Antibody Mutations at the Surface of Ribosomal Protein eS24

The binder covers a surface of strands, helix and loops on the small ribosomal subunit protein eS24 from a Thermoprotei archaeon, where nonpolar patches lie between charged side chains. The binder is an antibody Fv, numbered sequentially along each chain. All structures and outcomes here are computed, not measured experimentally.

Target sequence: MERPYQVDIKEDRVNKLLGRREVKLIIRHEFRGTPSRRDVKEILSKIFDIPPENIYIRRIETIYGSCISEVHAHLYFDKERGEALEPEYIKERDRRGEEK

Starting design: VH: DVQLQESGPSLVKPSQTLSLTCSVTGDSITNLILSWIRKFPGNRLEYMGYVYNPSSKYYNPSLKSRISITRDTSKNQYYLDLNSVTTEDTATYYCANGSADYWGQGTLVTVSA VL: DIVLTQSPATLSVTPGNSVSLSCRASQSVYKWLHWYQQKSHESPRLLIKYATELLSGIPSRFSGSGSGTDFTLSINSVETEDFGMYFCQQRGPQLYTFGGGTKLEIK

In silico complex, binder last:
Amino acid sequence: MERPYQVDIKEDRVNKLLGRREVKLIIRHEFRGTPSRRDVKEILSKIFDIPPENIYIRRIETIYGSCISEVHAHLYFDKERGEALEPEYIKERDRRGEEK
Amino acid sequence: DVQLQESGPSLVKPSQTLSLTCSVTGDSITNLILSWIRKFPGNRLEYMGYVYNPSSKYYNPSLKSRISITRDTSKNQYYLDLNSVTTEDTATYYCANGSADYWGQGTLVTVSA
Amino acid sequence: DIVLTQSPATLSVTPGNSVSLSCRASQSVYKWLHWYQQKSHESPRLLIKYATELLSGIPSRFSGSGSGTDFTLSINSVETEDFGMYFCQQRGPQLYTFGGGTKLEIK
């Protein structure tokens, strides 16, 4: 059975001008590989009660040789603003359904 | 399956601190945002706040000078301290998860001399 | 602070009739509004998420509509088990607030 991820939120800020929540978190994934973008969206959706389609993963960086990943994400209160404001390569990644 | 259970004293005297515990099973509290919510005798619900850690927290402004929410990840427990209580703090107190799919059963706290 | 105003405060209805409950936000909450039912001596039960999404296991006679500031919970053909308190809750960026509630009671 998979071990649960250990999550720690480093920054959680509401940007009212852009209508989004900006989050930085650390995921500890002992005995597992780097979390996928889908995994991270599900984690954030569970924590913040936000639909996964409103969540844009800006970056996931695993610290070299470790089971620790740092994540930057934008969580939009209005999905249409996310589609308007987020860079096209981020949205294209999500449409393909997976990051390789 | 996440289960939440509140515990603490049912009677507190005015000017004292109300202290409650939420015990969590079925998941680590590090994977959840848990909240304290109370229901007054007139059926009004009030969101009290949450604390995940110093970087992610919110307190209801009406309570901010009196409320402290903490957690102990090793015991998987979530705590409420409400200072300087009055009879107007008499309510049923609930803990709930961020998605609000799971609520504890609630604990009635009466503030009375 | 975002204020949610529910109306009416009390709604008396004969079973079989349909009702609508109103929740108005003092500023836009987009679709981030949930509806709860609470019966006597029970914890609140989530009925609808994100203004319109009916939770699994909730009867289809319940429905939600609205976005921005004006939201409605509708109950088609009220049944006796539906009587109780109904609350709206907004999931604002920093504070989650509840409306004052609507009591649904038998006429």

Binder residues are labelled heavy or light, and all others belong to the target. At the start, the heavy chain lies along target V7 to D12 and reaches K46 to F48. The light chain surrounds target D49 with polar groups and covers I50, P51 and F77. Each candidate is made from the running best, initially the starting design.

1. Heavy N31V + light Y96N is predicted to leave the stability of the complex about unchanged. In CDR-H1, asparagine and valine alike only graze target Y5, V7, K46 and I47, while the CDR-L3 mutation gives up a marginal contact with R21. Neither position appears to contribute much at this stage, and the starting design is kept.

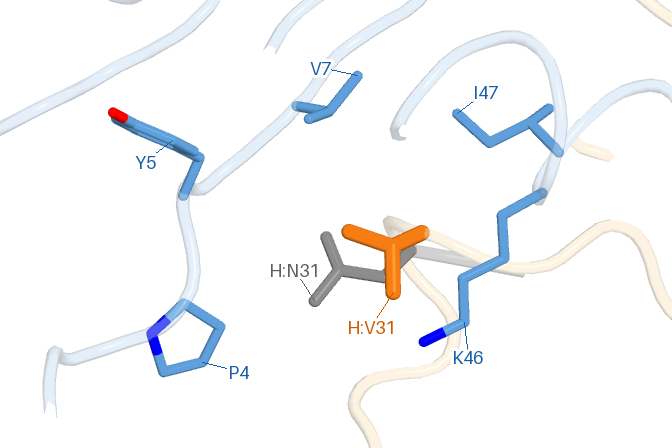
Heavy N31V near target P4, Y5, V7, K46 and I47, with the old side chain gray, the new one orange and target residues blue. Dashes in these pictures mark polar contacts in a single prediction; the text goes by what most predictions agree on, which may be fewer bonds.

2. Heavy S55Q + light R91Q is expected to be a much weaker binder and is discarded. The CDR-H2 serine hydrogen-bonds to the backbone of target K10, and the CDR-L3 arginine forms a salt bridge with D49. The candidate cannot be placed reliably, so loss of the charge pair is only a plausible cause.

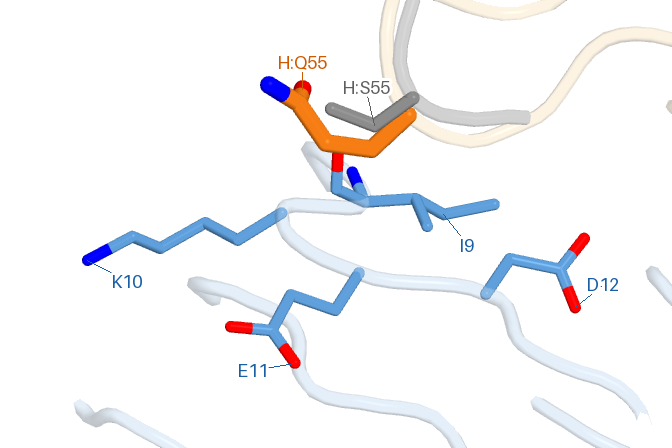
Heavy S55Q, laid onto the earlier pose, beside target I9 to D12.

3. Light W32M + light P93L is predicted to stabilize the complex and becomes the running best. In CDR-L1, methionine keeps tryptophan's contacts with target I50, P51 and F77 but lacks its hydrogen bond to the F77 backbone. In CDR-L3, leucine meets K16 where proline covers V14 and F77. Light Y50 also gains contact with target I50, so the flexible methionine may let its neighbours settle better, although the mutations cannot be credited separately.

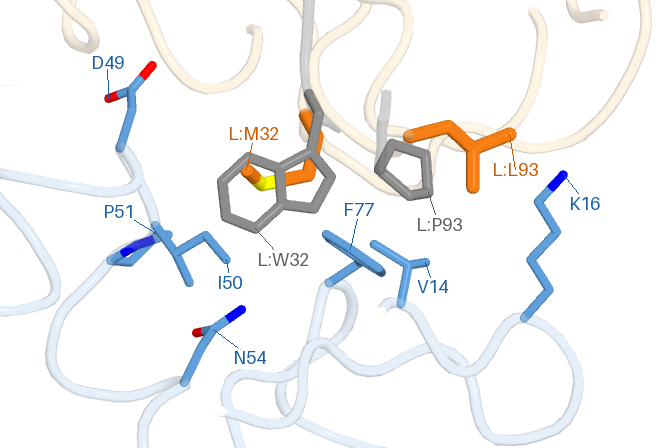
Light W32M + light P93L with target V14, K16, I50, P51 and F77.

4. Heavy L32Y + heavy N53W + heavy S56T is expected to bind more weakly and is dropped. In CDR-H2, hydrogen bonds to target D8, D12 and the I9 backbone disappear, leaving tryptophan against Q6 and threonine scarcely engaged. The CDR-H1 tyrosine finds no lasting partner. The binder shifts, breaking the salt bridge from heavy D27 to target K46. Small polar groups seem to suit this strand edge.

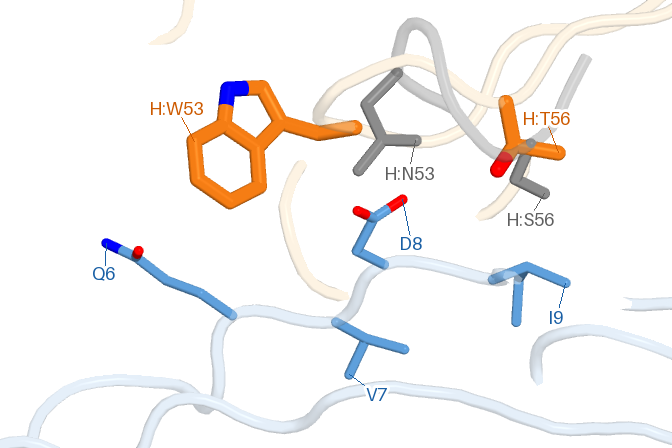
Heavy N53W + heavy S56T beside target Q6 to I9, with the old binder laid onto the new pose.

5. Light Y30H + light Y50V is predicted to destabilize the complex severely, so the running best stands. The CDR-L1 tyrosine rests on target F77 and D78, while the CDR-L2 tyrosine covers D49 to P51 and hydrogen-bonds to D49 and the nearby backbone. No dependable structure emerges, but valine probably lacks both the reach and the hydroxyl for that role.

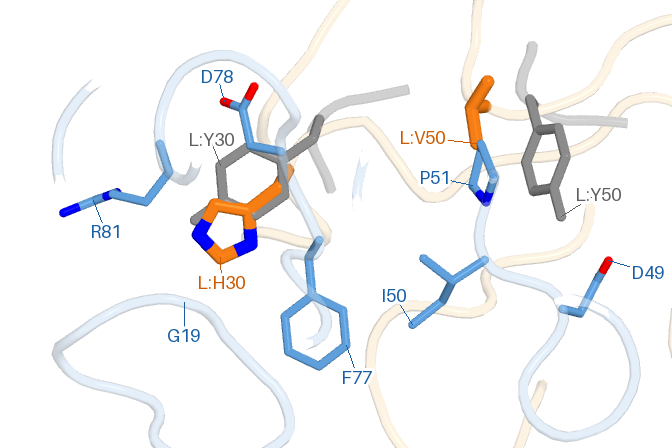
Light Y30H + light Y50V with target D49, I50, P51, F77 and D78.

6. With light G92R + light Y96F, a far weaker binder is expected, and neither mutation is kept. In the running best, these CDR-L3 residues respectively brush target F77 and hydrogen-bond to R21. Phenylalanine cannot make that bond, which had not formed when candidate 1 was tried, and arginine may crowd the loop. The candidate's placement is too uncertain to confirm either idea.

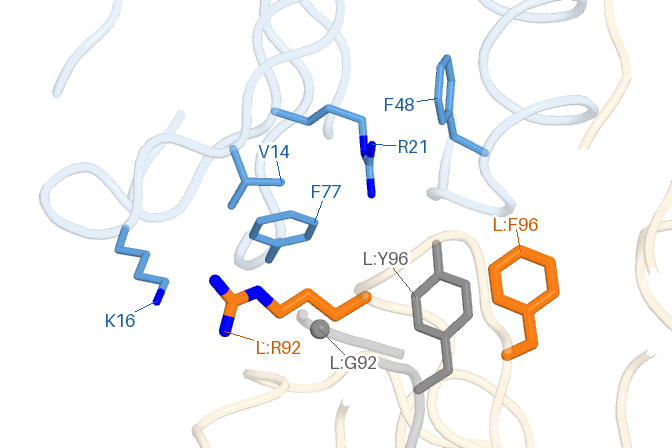
Light G92R + light Y96F near target V14, K16, R21, F48 and F77.

7. Heavy Y52G + light Q94S is predicted to destabilize the complex greatly and is set aside. The CDR-H2 tyrosine lies against target D8 and I9 and bonds to the V7 backbone, while the CDR-L3 glutamine touches V14. Shrinking both presumably leaves gaps, though no convincing bound arrangement is found.

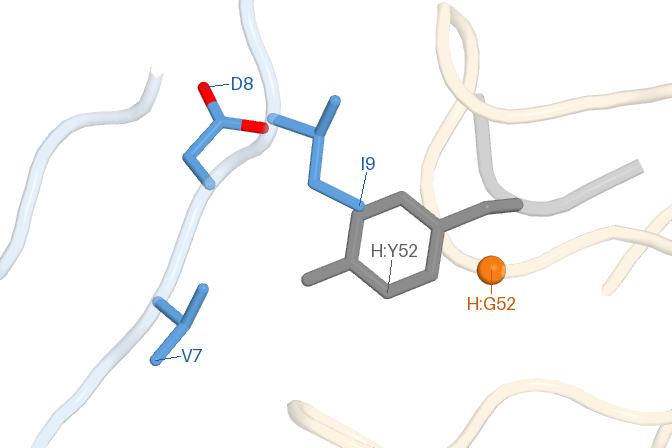
Heavy Y52G, laid onto the earlier pose, beside target V7, D8 and I9.

8. For heavy Y50S + light Y30F, the prediction is a weaker binder, leaving the running best unchanged. Serine in CDR-H2 loses tyrosine's hydrogen bonds to target D12 and R21, probably because it is too short. The light-chain phenylalanine keeps F77 and exchanges D78 for G19 and R81. The binder also moves, losing contacts with K46 and F48.

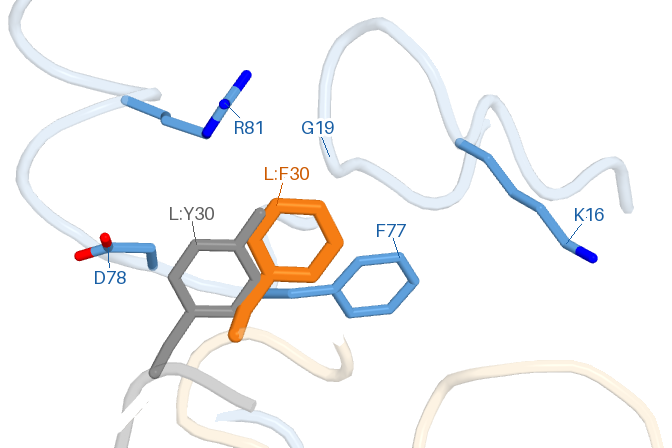
Light Y30F among target K16, G19, F77, D78 and R81.

9. Heavy S99Y + light Y50D + light G92Y is expected to be a much weaker binder and is rejected. The new tyrosines in CDR-H3 and CDR-L3 reach target D49 and F77, but the pose shifts and light D50 retains only a faint contact with P51. Losing the hydrogen bonds while placing an acid near target D49 likely outweighs the added packing.

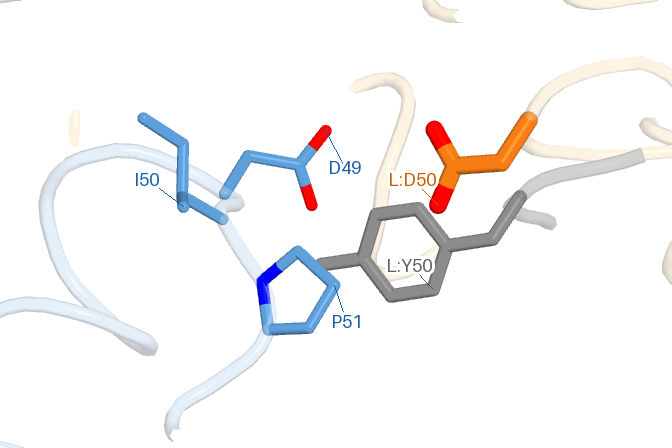
Light Y50D beside target D49, I50 and P51.

10. Heavy Y50F + heavy Y52W is predicted to destabilize the complex and is not retained. Phenylalanine gives up the hydrogen bonds to target D12 and R21, while tryptophan sits on V7 and I47. The binder is displaced, and heavy N53 loses its bond to the target I9 backbone. The missing hydroxyl, the larger ring or both may be responsible.

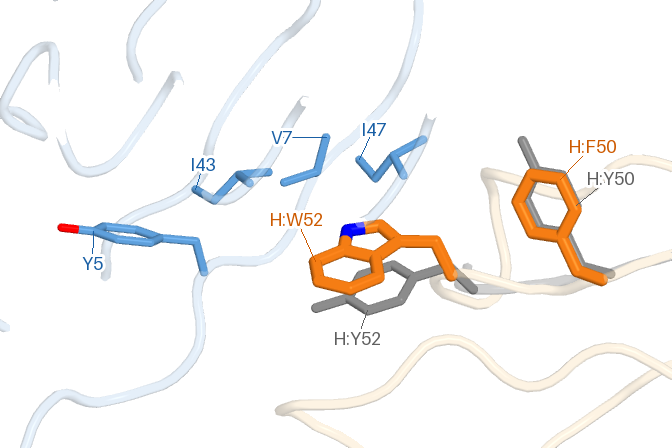
Heavy Y50F + heavy Y52W near target Y5, V7, I43 and I47, with the old binder laid onto the new pose.

11. Heavy N31D + light Y96F is expected to bind far more weakly and is discarded. As in candidate 6, the hydroxyl that bonds to target R21 is removed. Aspartate also brings a charge to a loose contact with Y5, K46 and I47. Without a trustworthy structure, the cause remains open.

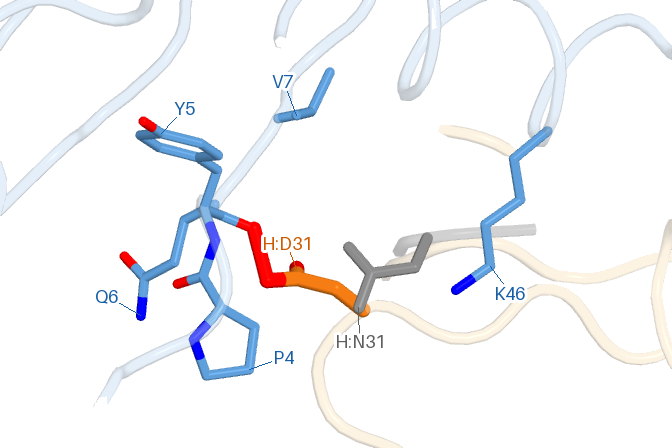
Heavy N31D near target P4 to V7 and K46.

12. A large destabilization is predicted for heavy Y50D + heavy S55H, so the running best stays. The original CDR-H2 residues hydrogen-bond to target D12, R21 and the K10 backbone. The candidate has no well-defined placement, but aspartate may fall short of R21 while repelling D12.

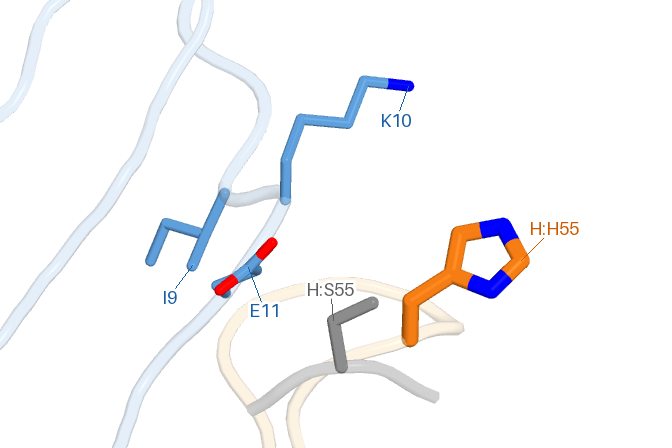
Heavy S55H, laid onto the earlier pose, beside target I9, K10 and E11.

13. Heavy Y52F + heavy S99N + light Y30N is expected to be a stronger binder, and all three mutations carry forward. Phenylalanine gives up the bond to the target V7 backbone and nestles among V7, I9 and I47, while heavy N31 takes over bonding to that backbone. Heavy N99 meets target D49 more fully, and light N30 keeps contact with D78. Given candidates 7 and 10, a medium-sized ring may suit this nonpolar patch. The gain comes even though heavy D27 loses its salt bridge to K46 and heavy Y50 its bond to D12.

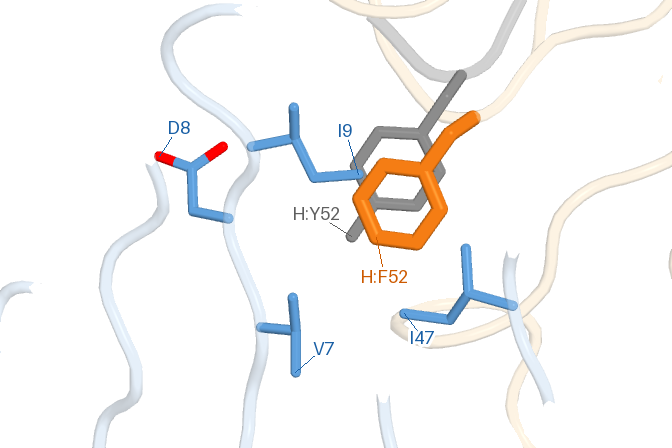
Heavy Y52F with target V7, D8, I9 and I47.

14. Heavy N53M + heavy S55Y is predicted to destabilize the complex sharply and is dropped. The new side chains lean on target I9 and K10, but hydrogen bonds to D8 and the strand backbone vanish. Heavy N31 also releases V7, and heavy F52 leaves I47. As in candidate 4, bulk seems a poor substitute for asparagine's polar contacts.

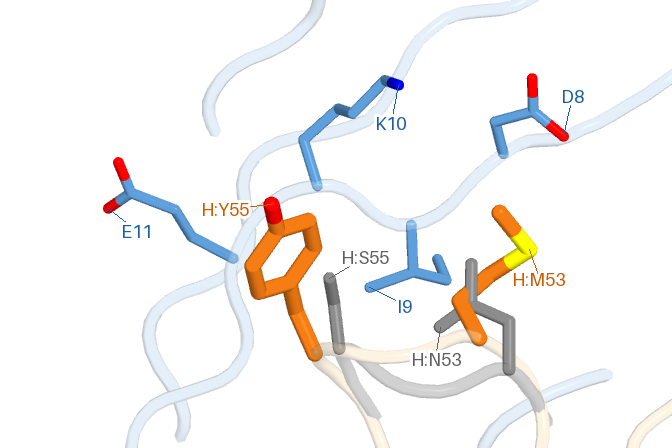
Heavy N53M + heavy S55Y along target D8 to E11.

15. Heavy I33A + heavy S55K is predicted to stabilize the complex and becomes the running best. Alanine in CDR-H1 keeps target I47 but releases F48, and lysine lies against K10 without serine's backbone bond. Heavy N99 gains a backbone-to-backbone hydrogen bond with K46, perhaps because alanine allows a closer approach. The mutated residues' own contacts do not explain the gain, which comes despite light E53 nearing the like-charged target E53.

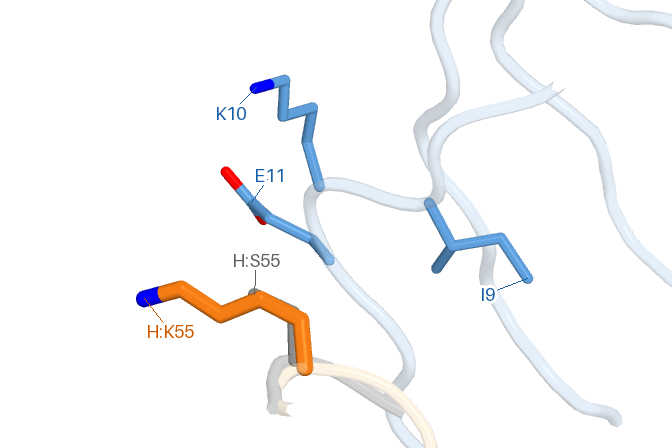
Heavy S55K beside target I9, K10 and E11.

Candidate 15 is the overall best and is expected to be a much stronger binder than the starting design, with a confidently predicted interface. It carries heavy I33A + Y52F + S55K + S99N and light Y30N + W32M + P93L.

Final design: VH: DVQLQESGPSLVKPSQTLSLTCSVTGDSITNLALSWIRKFPGNRLEYMGYVFNPKSKYYNPSLKSRISITRDTSKNQYYLDLNSVTTEDTATYYCANGNADYWGQGTLVTVSA VL: DIVLTQSPATLSVTPGNSVSLSCRASQSVNKMLHWYQQKSHESPRLLIKYATELLSGIPSRFSGSGSGTDFTLSINSVETEDFGMYFCQQRGLQLYTFGGGTKLEIK

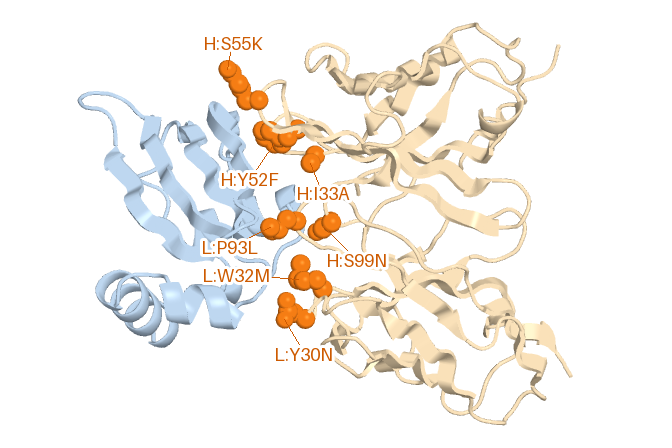
The final complex, with the target pale blue, the binder pale orange and side chains that differ from the start as orange spheres.

The predictions favor well-placed polar groups around moderately sized nonpolar ones, although no mutation is tested alone. Target D49 is best served by light H34, light Y50 and a positive light R91. The strands favor small hydrogen-bonding residues, heavy N53 for target D8 and I9 and heavy S56 for D12, with the longer heavy Y50 reaching R21. For the nonpolar patches, the favored combination puts heavy F52 on target V7, I9 and I47, light M32 on I50, P51 and F77, and light L93 on V14 and F77. It also has a small residue at heavy 33, lysine at heavy 55 and asparagines at heavy 99 and light 30. The predictions disfavor replacing either chain's Y50, bulky residues at heavy 53 or light 92, and glycine or tryptophan at heavy 52. They also suggest caution about removing the charge of light R91 or the hydroxyl of light Y96.